How can a small helical protein cover a surface where aromatic and aliphatic side chains lie among charged ones? It must shield the oily groups from water without stranding the charges. Here that surface belongs to a Sigma-70 family RNA polymerase sigma factor from Eubacteriales, and its partner is a 69-residue minibinder. All structures and binding effects here come from computation rather than experiment.

Target: MEDEQIIKWYLERNEKALKETRNKYGSYCFGIAKNILTVREDAEECVNDTWHLSWNKIPPVIPVSLKAFLGKLVRDTAISQYRANHAKKRYRGMEMLFDELEECIPSDFDVEENFAHQQLAEWINNWLGELPKEDRVLFIKRYYYGDAVKKLAKVTGCTENQMAQRMLKLRKKLKMFLYGKGVSV

Starting binder: SPSLSSATRAQRAAMAIFFADVIALYRAYKRAKAIDDSDDVRNDFLRSYRELHAKYEPYLKEFIKLDLQ

Predicted structure:
Amino acid sequence: MEDEQIIKWYLERNEKALKETRNKYGSYCFGIAKNILTVREDAEECVNDTWHLSWNKIPPVIPVSLKAFLGKLVRDTAISQYRANHAKKRYRGMEMLFDELEECIPSDFDVEENFAHQQLAEWINNWLGELPKEDRVLFIKRYYYGDAVKKLAKVTGCTENQMAQRMLKLRKKLKMFLYGKGVSV
Amino acid sequence: SPSLSSATRAQRAAMAIFFADVIALYRAYKRAKAIDDSDDVRNDFLRSYRELHAKYEPYLKEFIKLDLQ
């Protein structure tokens, strides 16, 4: 079917436009989406979203080339989804860091109360000051800079398991230090 | 020299405040998430964390350089 007829059906709000667009350009759009997203199910969803976008954009857009218009739509949609997927992966890695750090503080300690918050900061400062330099640097690289245990192990010249155990010991030291200050209820 | 020792003390104090702030922020986020597990709640947390992180970054750049020498 000629693209001019398909576009005419878009302008007439005739849903046959979508059926013909999928038939003619489905494989083309899927190829673009698959190259960006790599997971078949994600690429299929992206192509389906592209059909809905085309329906809402034509009109008022009247593309000179339907193929080029759809290619741009599916590419932009796939890139947006790719960025969202990477943001979620980065966030879950950060959540692990926050969970590890929080486990050093009793759940019943009210860190949001101003006096308790200031006291906690003072205790953490004292604990950091008592650490050997090498341990203090590792703690900051892990919990401020977000370095993965694998990266810390590589830079230090030890195995990932050895570094994981060293970080666990550091967290246990902090936990014991804070419990010695009577942080619990 | 007092410059190295003083920078480490100031960086340590700033880091300690950062960690106390992060714990408070994360606990508030977890409470909000338990009520509304939406992208808006997560994005608000991430924005607040980035702002907090950026606030303390100047104090820590010099610390890492000096401690690795």

Each variant is compared with the baseline, the best design so far. Substitutions are always in the binder, and every residue numbered above 69 is the target's.

## Variant 1

Problem: Is binding enhanced by A16F/F18D, in the binder's first helix?

Solution: No, predicted binding is greatly diminished. A16 nestles against target A121, I124 and N125, whereas phenylalanine finds no stable partner. Aspartate largely gives up F18's contact with target Y144, and binder R12 loses its hydrogen bonds to N125. Either substitution could be responsible.

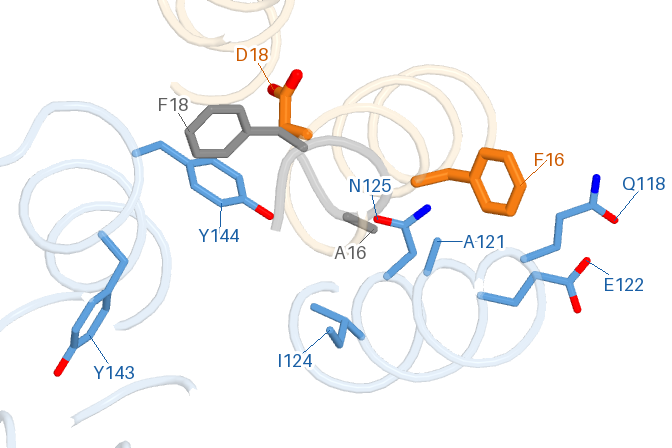
A16F/F18D near target A121, I124, N125 and Y144, with old side chains gray, new ones orange and target residues blue. Each close-up shows one of several predicted models, with close polar atoms joined by dashes; the description keeps to bonds found in a majority of the models.

## Variant 2

Problem: Does A16W cost us anything in binding?

Solution: Yes, the predicted loss is large. Tryptophan touches target A121 and N125 but not I124, and binder R12 again loses its hold on N125 and L128. The ring is probably too bulky for a spot where the helices approach closely.

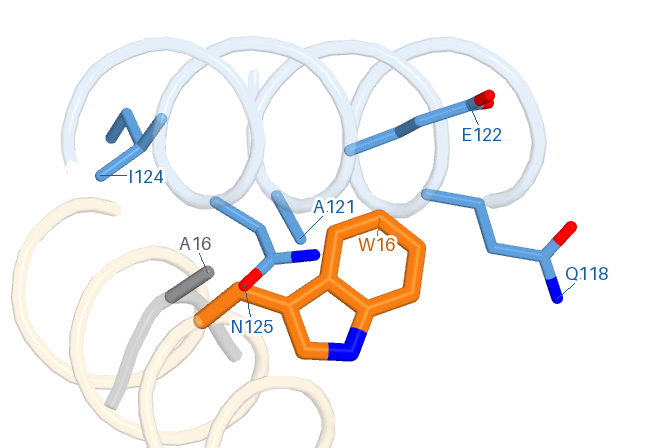
A16W beside target A121, I124 and N125.

## Variant 3

Problem: Would A20S/I23W be considered affinity-maturing?

Solution: No, it erodes predicted affinity. Serine trades alanine's packing against target H117 for a hydrogen bond to its backbone. Tryptophan keeps isoleucine's contact with I105, leaves V111 and reaches residues including L101, L120 and I124. These broader contacts do not explain the decline.

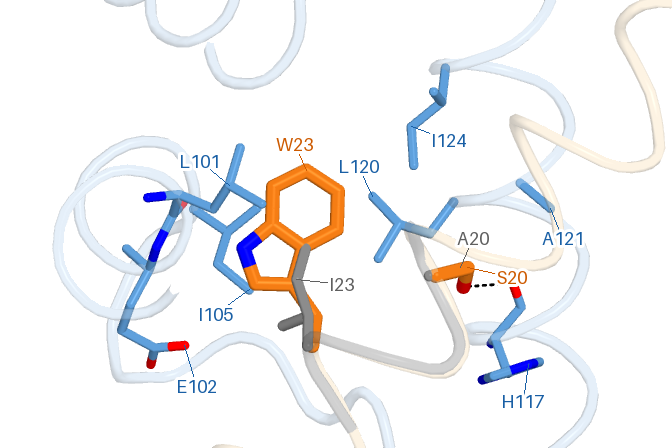
A20S/I23W among target L101, I105, H117 and L120.

## Variant 4

Problem: In which direction, if any, does D21N move binding?

Solution: No real change is predicted. Both side chains hydrogen-bond to target H117, suggesting that the negative charge is dispensable.

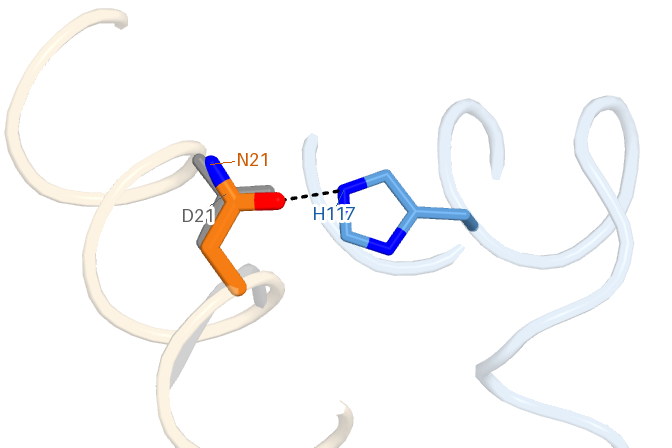
D21N beside target H117.

## Variant 5

Problem: What is the net effect of F19G/D21E on binding?

Solution: A large computed loss. Glycine removes the ring that lies against target I124, F139 and Y143, while glutamate touches H117 without aspartate's hydrogen bonds. Lost hydrophobic burial and glycine's poor helix-forming tendency are plausible causes, though neither substitution is tested alone.

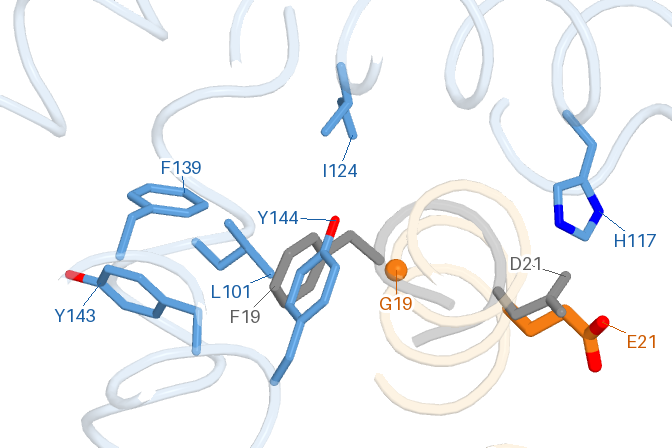
F19G/D21E near target H117, I124, F139 and Y143.

## Variant 6

Problem: Does A28R/K30N improve binding, or is it a liability?

Solution: Neither; it is predicted to be neutral. Arginine forms a salt bridge with target E112, which alanine only grazes, while asparagine forfeits lysine's bridge to E102. The two effects may cancel.

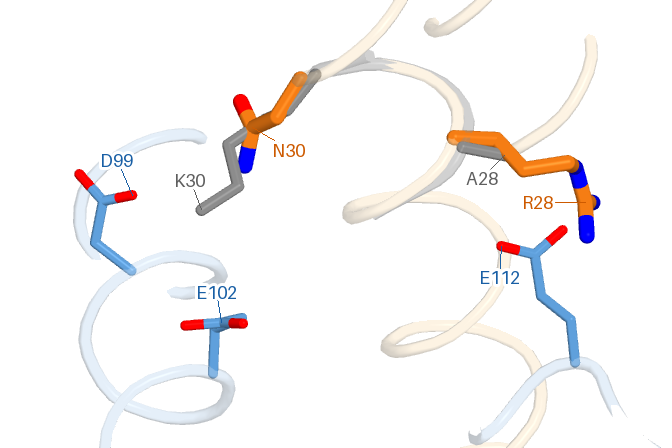
A28R/K30N near target D99, E102 and E112.

## Variant 7

Problem: Is binding enhanced by I17L?

Solution: No, modelled binding is essentially unaltered. Isoleucine only brushes target H117 and A121, and leucine rests against A121, apparently too peripheral a contact to matter.

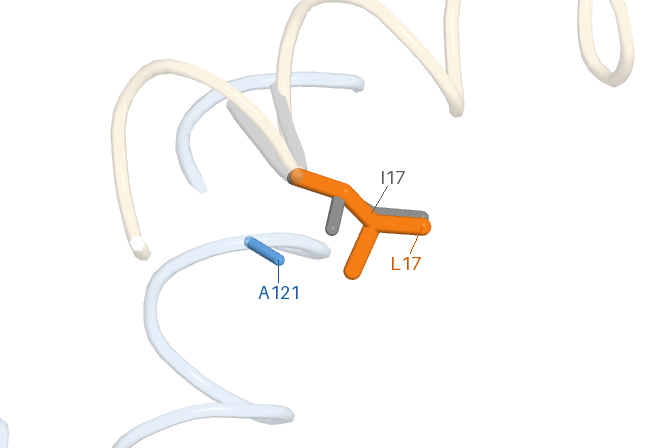
I17L beside target A121.

## Variant 8

Problem: Does R12Y/A16N cost us any binding?

Solution: Yes, predicted binding falls. Tyrosine gives up arginine's hydrogen bonds to target N125 and its packing against L128 and G129. Asparagine keeps alanine's neighbors and hydrogen-bonds to N125, but binder M15, A20 and A24 each lose contact, hinting that the helix sits differently.

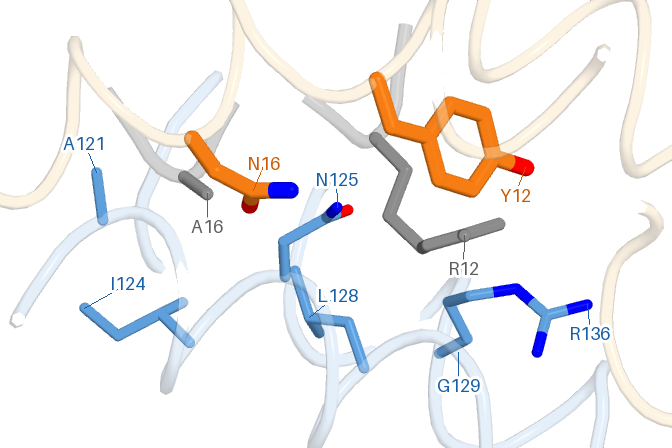
R12Y/A16N near target A121, N125, L128 and R136.

## Variant 9

Problem: Would A20V/R42D count as affinity-maturing?

Solution: No, computed affinity stays flat. Valine meets target H117, L120 and A121 just as alanine does. In the second helix, aspartate nearly loses arginine's contact with target Y91, at no evident net cost.

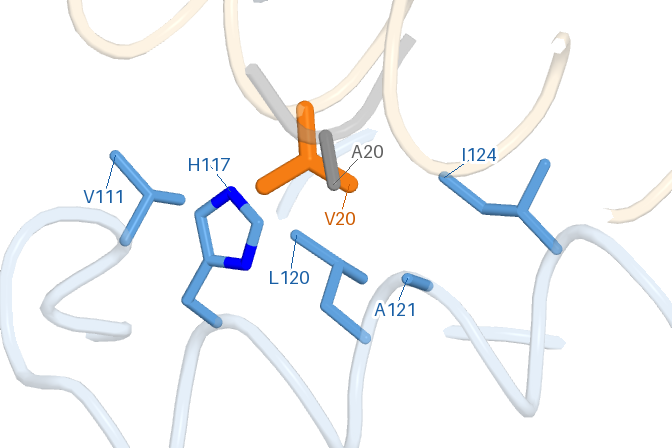
A20V among target H117, L120 and A121.

## Variant 10

Problem: Which way, if at all, does R12I shift binding?

Solution: Upward: predicted binding improves, and R12I joins the baseline. Isoleucine drops arginine's hydrogen bonds to target N125 but packs against N125, L128 and R136, and binder F19 now reaches L128 too. A compact hydrophobe seems to suit this patch, and removing a positive charge near R136 may help.

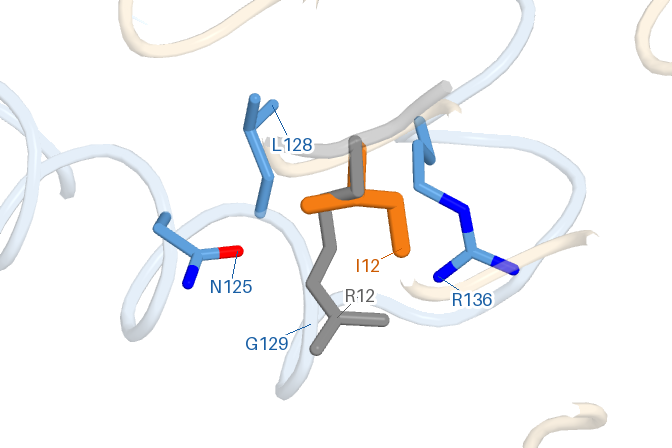
R12I near target N125, L128, G129 and R136.

## Variant 11

Problem: What is the net effect on binding of adding A20V/R42E to the baseline?

Solution: None is predicted. Valine again preserves alanine's contacts, and glutamate leans on target Y91 as arginine does. Position 42 appears indifferent to charge.

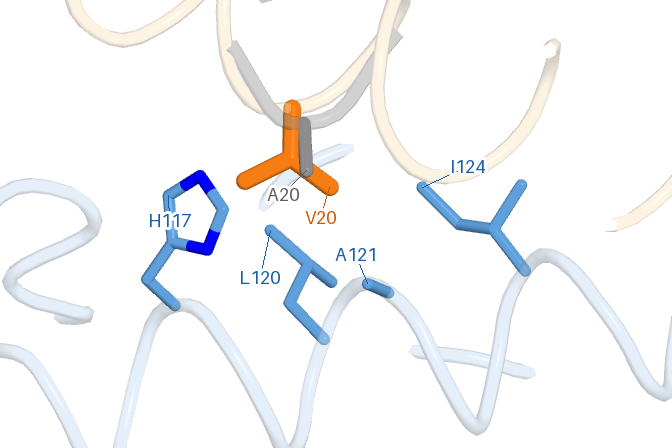
A20V beside target H117, L120, A121 and I124.

## Variant 12

Problem: Does F18V improve binding, or is it a liability?

Solution: It is a predicted liability. Both side chains touch target Y144, but valine probably covers the tyrosine ring less well than a broad aromatic group does. Binder F45 also loses contact with target Y91.

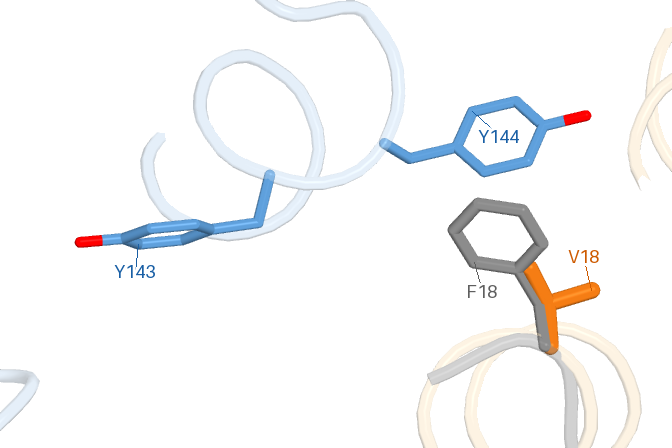
F18V beside target Y143 and Y144.

## Variant 13

Problem: Is binding enhanced by L60A/F63L, in the second helix?

Solution: Yes, modelled binding is enhanced, and both substitutions enter the baseline. Alanine retains contact with target Y144 and Y145. Where F63 has no lasting partner, leucine settles against R136 and I140. Binder F19 also gains I140, and K61 makes a backbone hydrogen bond with Y145. Smaller side chains may let the helix seat better, but the credit cannot be divided.

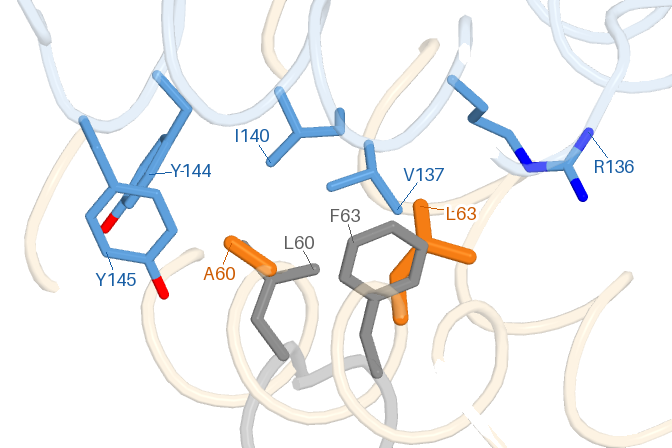
L60A/F63L near target R136, I140, Y144 and Y145.

## Variant 14

Problem: Does L46W cost us anything in binding?

Solution: No, predicted binding holds, and the baseline stays. Leucine touches only target Y91, while tryptophan also spans M94, E95 and F98. However, binder Y29 loses its hydrogen bond to Y91 and K33 its salt bridge to E95, possibly offsetting the added packing.

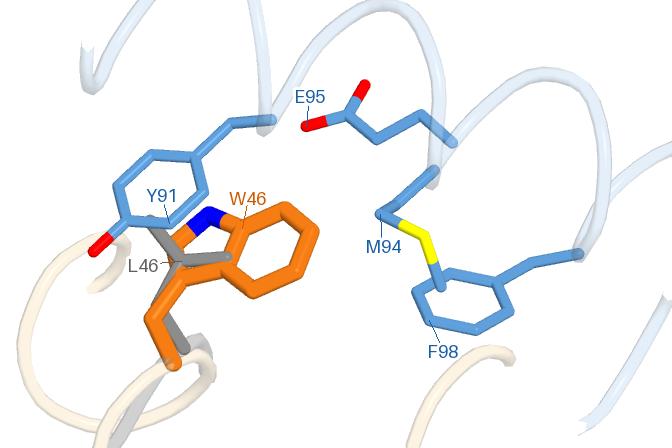
L46W among target Y91, M94, E95 and F98.

## Variant 15

Problem: Would I64L be an affinity-maturing change?

Solution: No, expected affinity stays level. Leucine keeps isoleucine's contact with target I140 and adds V137 and Y145, so either aliphatic shape seems adequate.

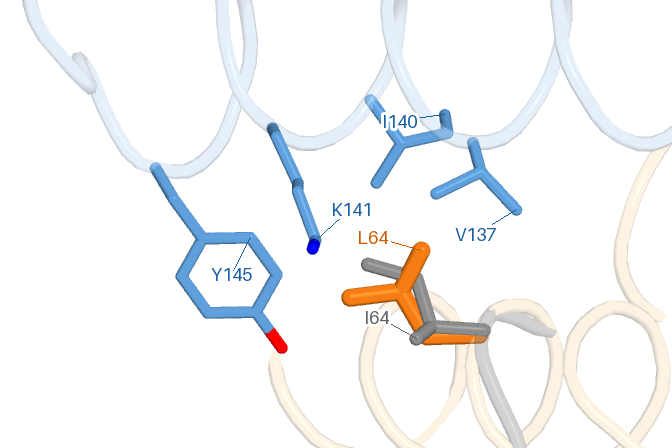
I64L near target V137, I140 and Y145.

## Variant 16

Problem: In which direction, if any, does Y26R/Y49I move binding?

Solution: Computed binding stays about the same. Arginine replaces tyrosine's hydrogen bond to target D99 with salt bridges to E95 and D99, while I49 keeps F98 and exchanges M94 for Y91. Binder Y29 and K33 again lose their polar links, which may balance the new bridges.

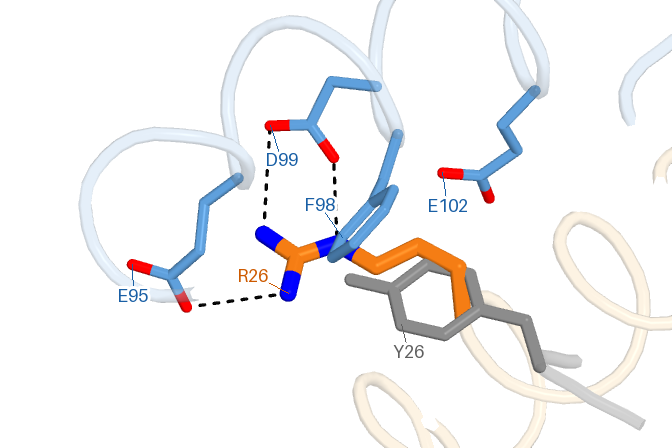
Y26R near target E95, F98, D99 and E102.

## Variant 17

Problem: Does Y26H/I64Y improve binding, or is it a liability?

Solution: Neither, by prediction. Histidine stays on target F98 but hydrogen-bonds to Y91 instead of D99. At position 64, tyrosine leaves I140 for V137 and a hydrogen bond to K141. The contacts seem to be exchanged rather than improved.

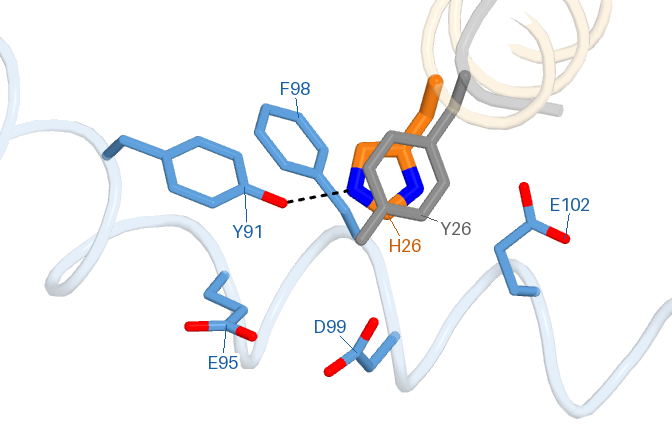
Y26H near target Y91, F98 and D99.

## What the predictions favor

The best design carries R12I/L60A/F63L and is predicted to bind far better than the start, with a confidently modelled interface.

Final binder: SPSLSSATRAQIAAMAIFFADVIALYRAYKRAKAIDDSDDVRNDFLRSYRELHAKYEPYAKELIKLDLQ

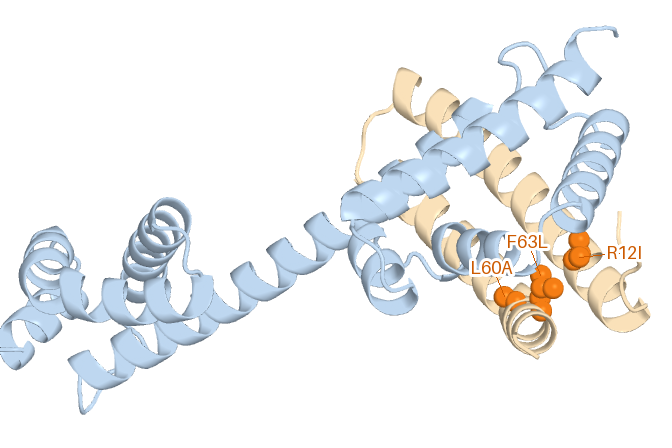
The final complex, with the target pale blue, the binder pale orange and side chains that differ from the start as orange spheres.

The predictions favor a hydrophobic face on the first helix: a compact aliphatic residue at 12 against target L128, alanine at 16 against I124 and N125, and phenylalanines at 18 for Y144 and at 19 for the patch around F139. On the second helix, they favor alanine at 60 together with leucine at 63.

Binder R27, K30, R31 and K33 pair with the target's glutamates in the model, although variants with new salt bridges bring no net gain. Positions 17, 21, 26, 42, 46, 49 and 64 each tolerate some change.

The predictions argue most directly against bulky rings at 16 and against shrinking F18 to valine. Paired substitutions also warn, less conclusively, against removing the ring at 19 or placing tyrosine at 12 or tryptophan at 23.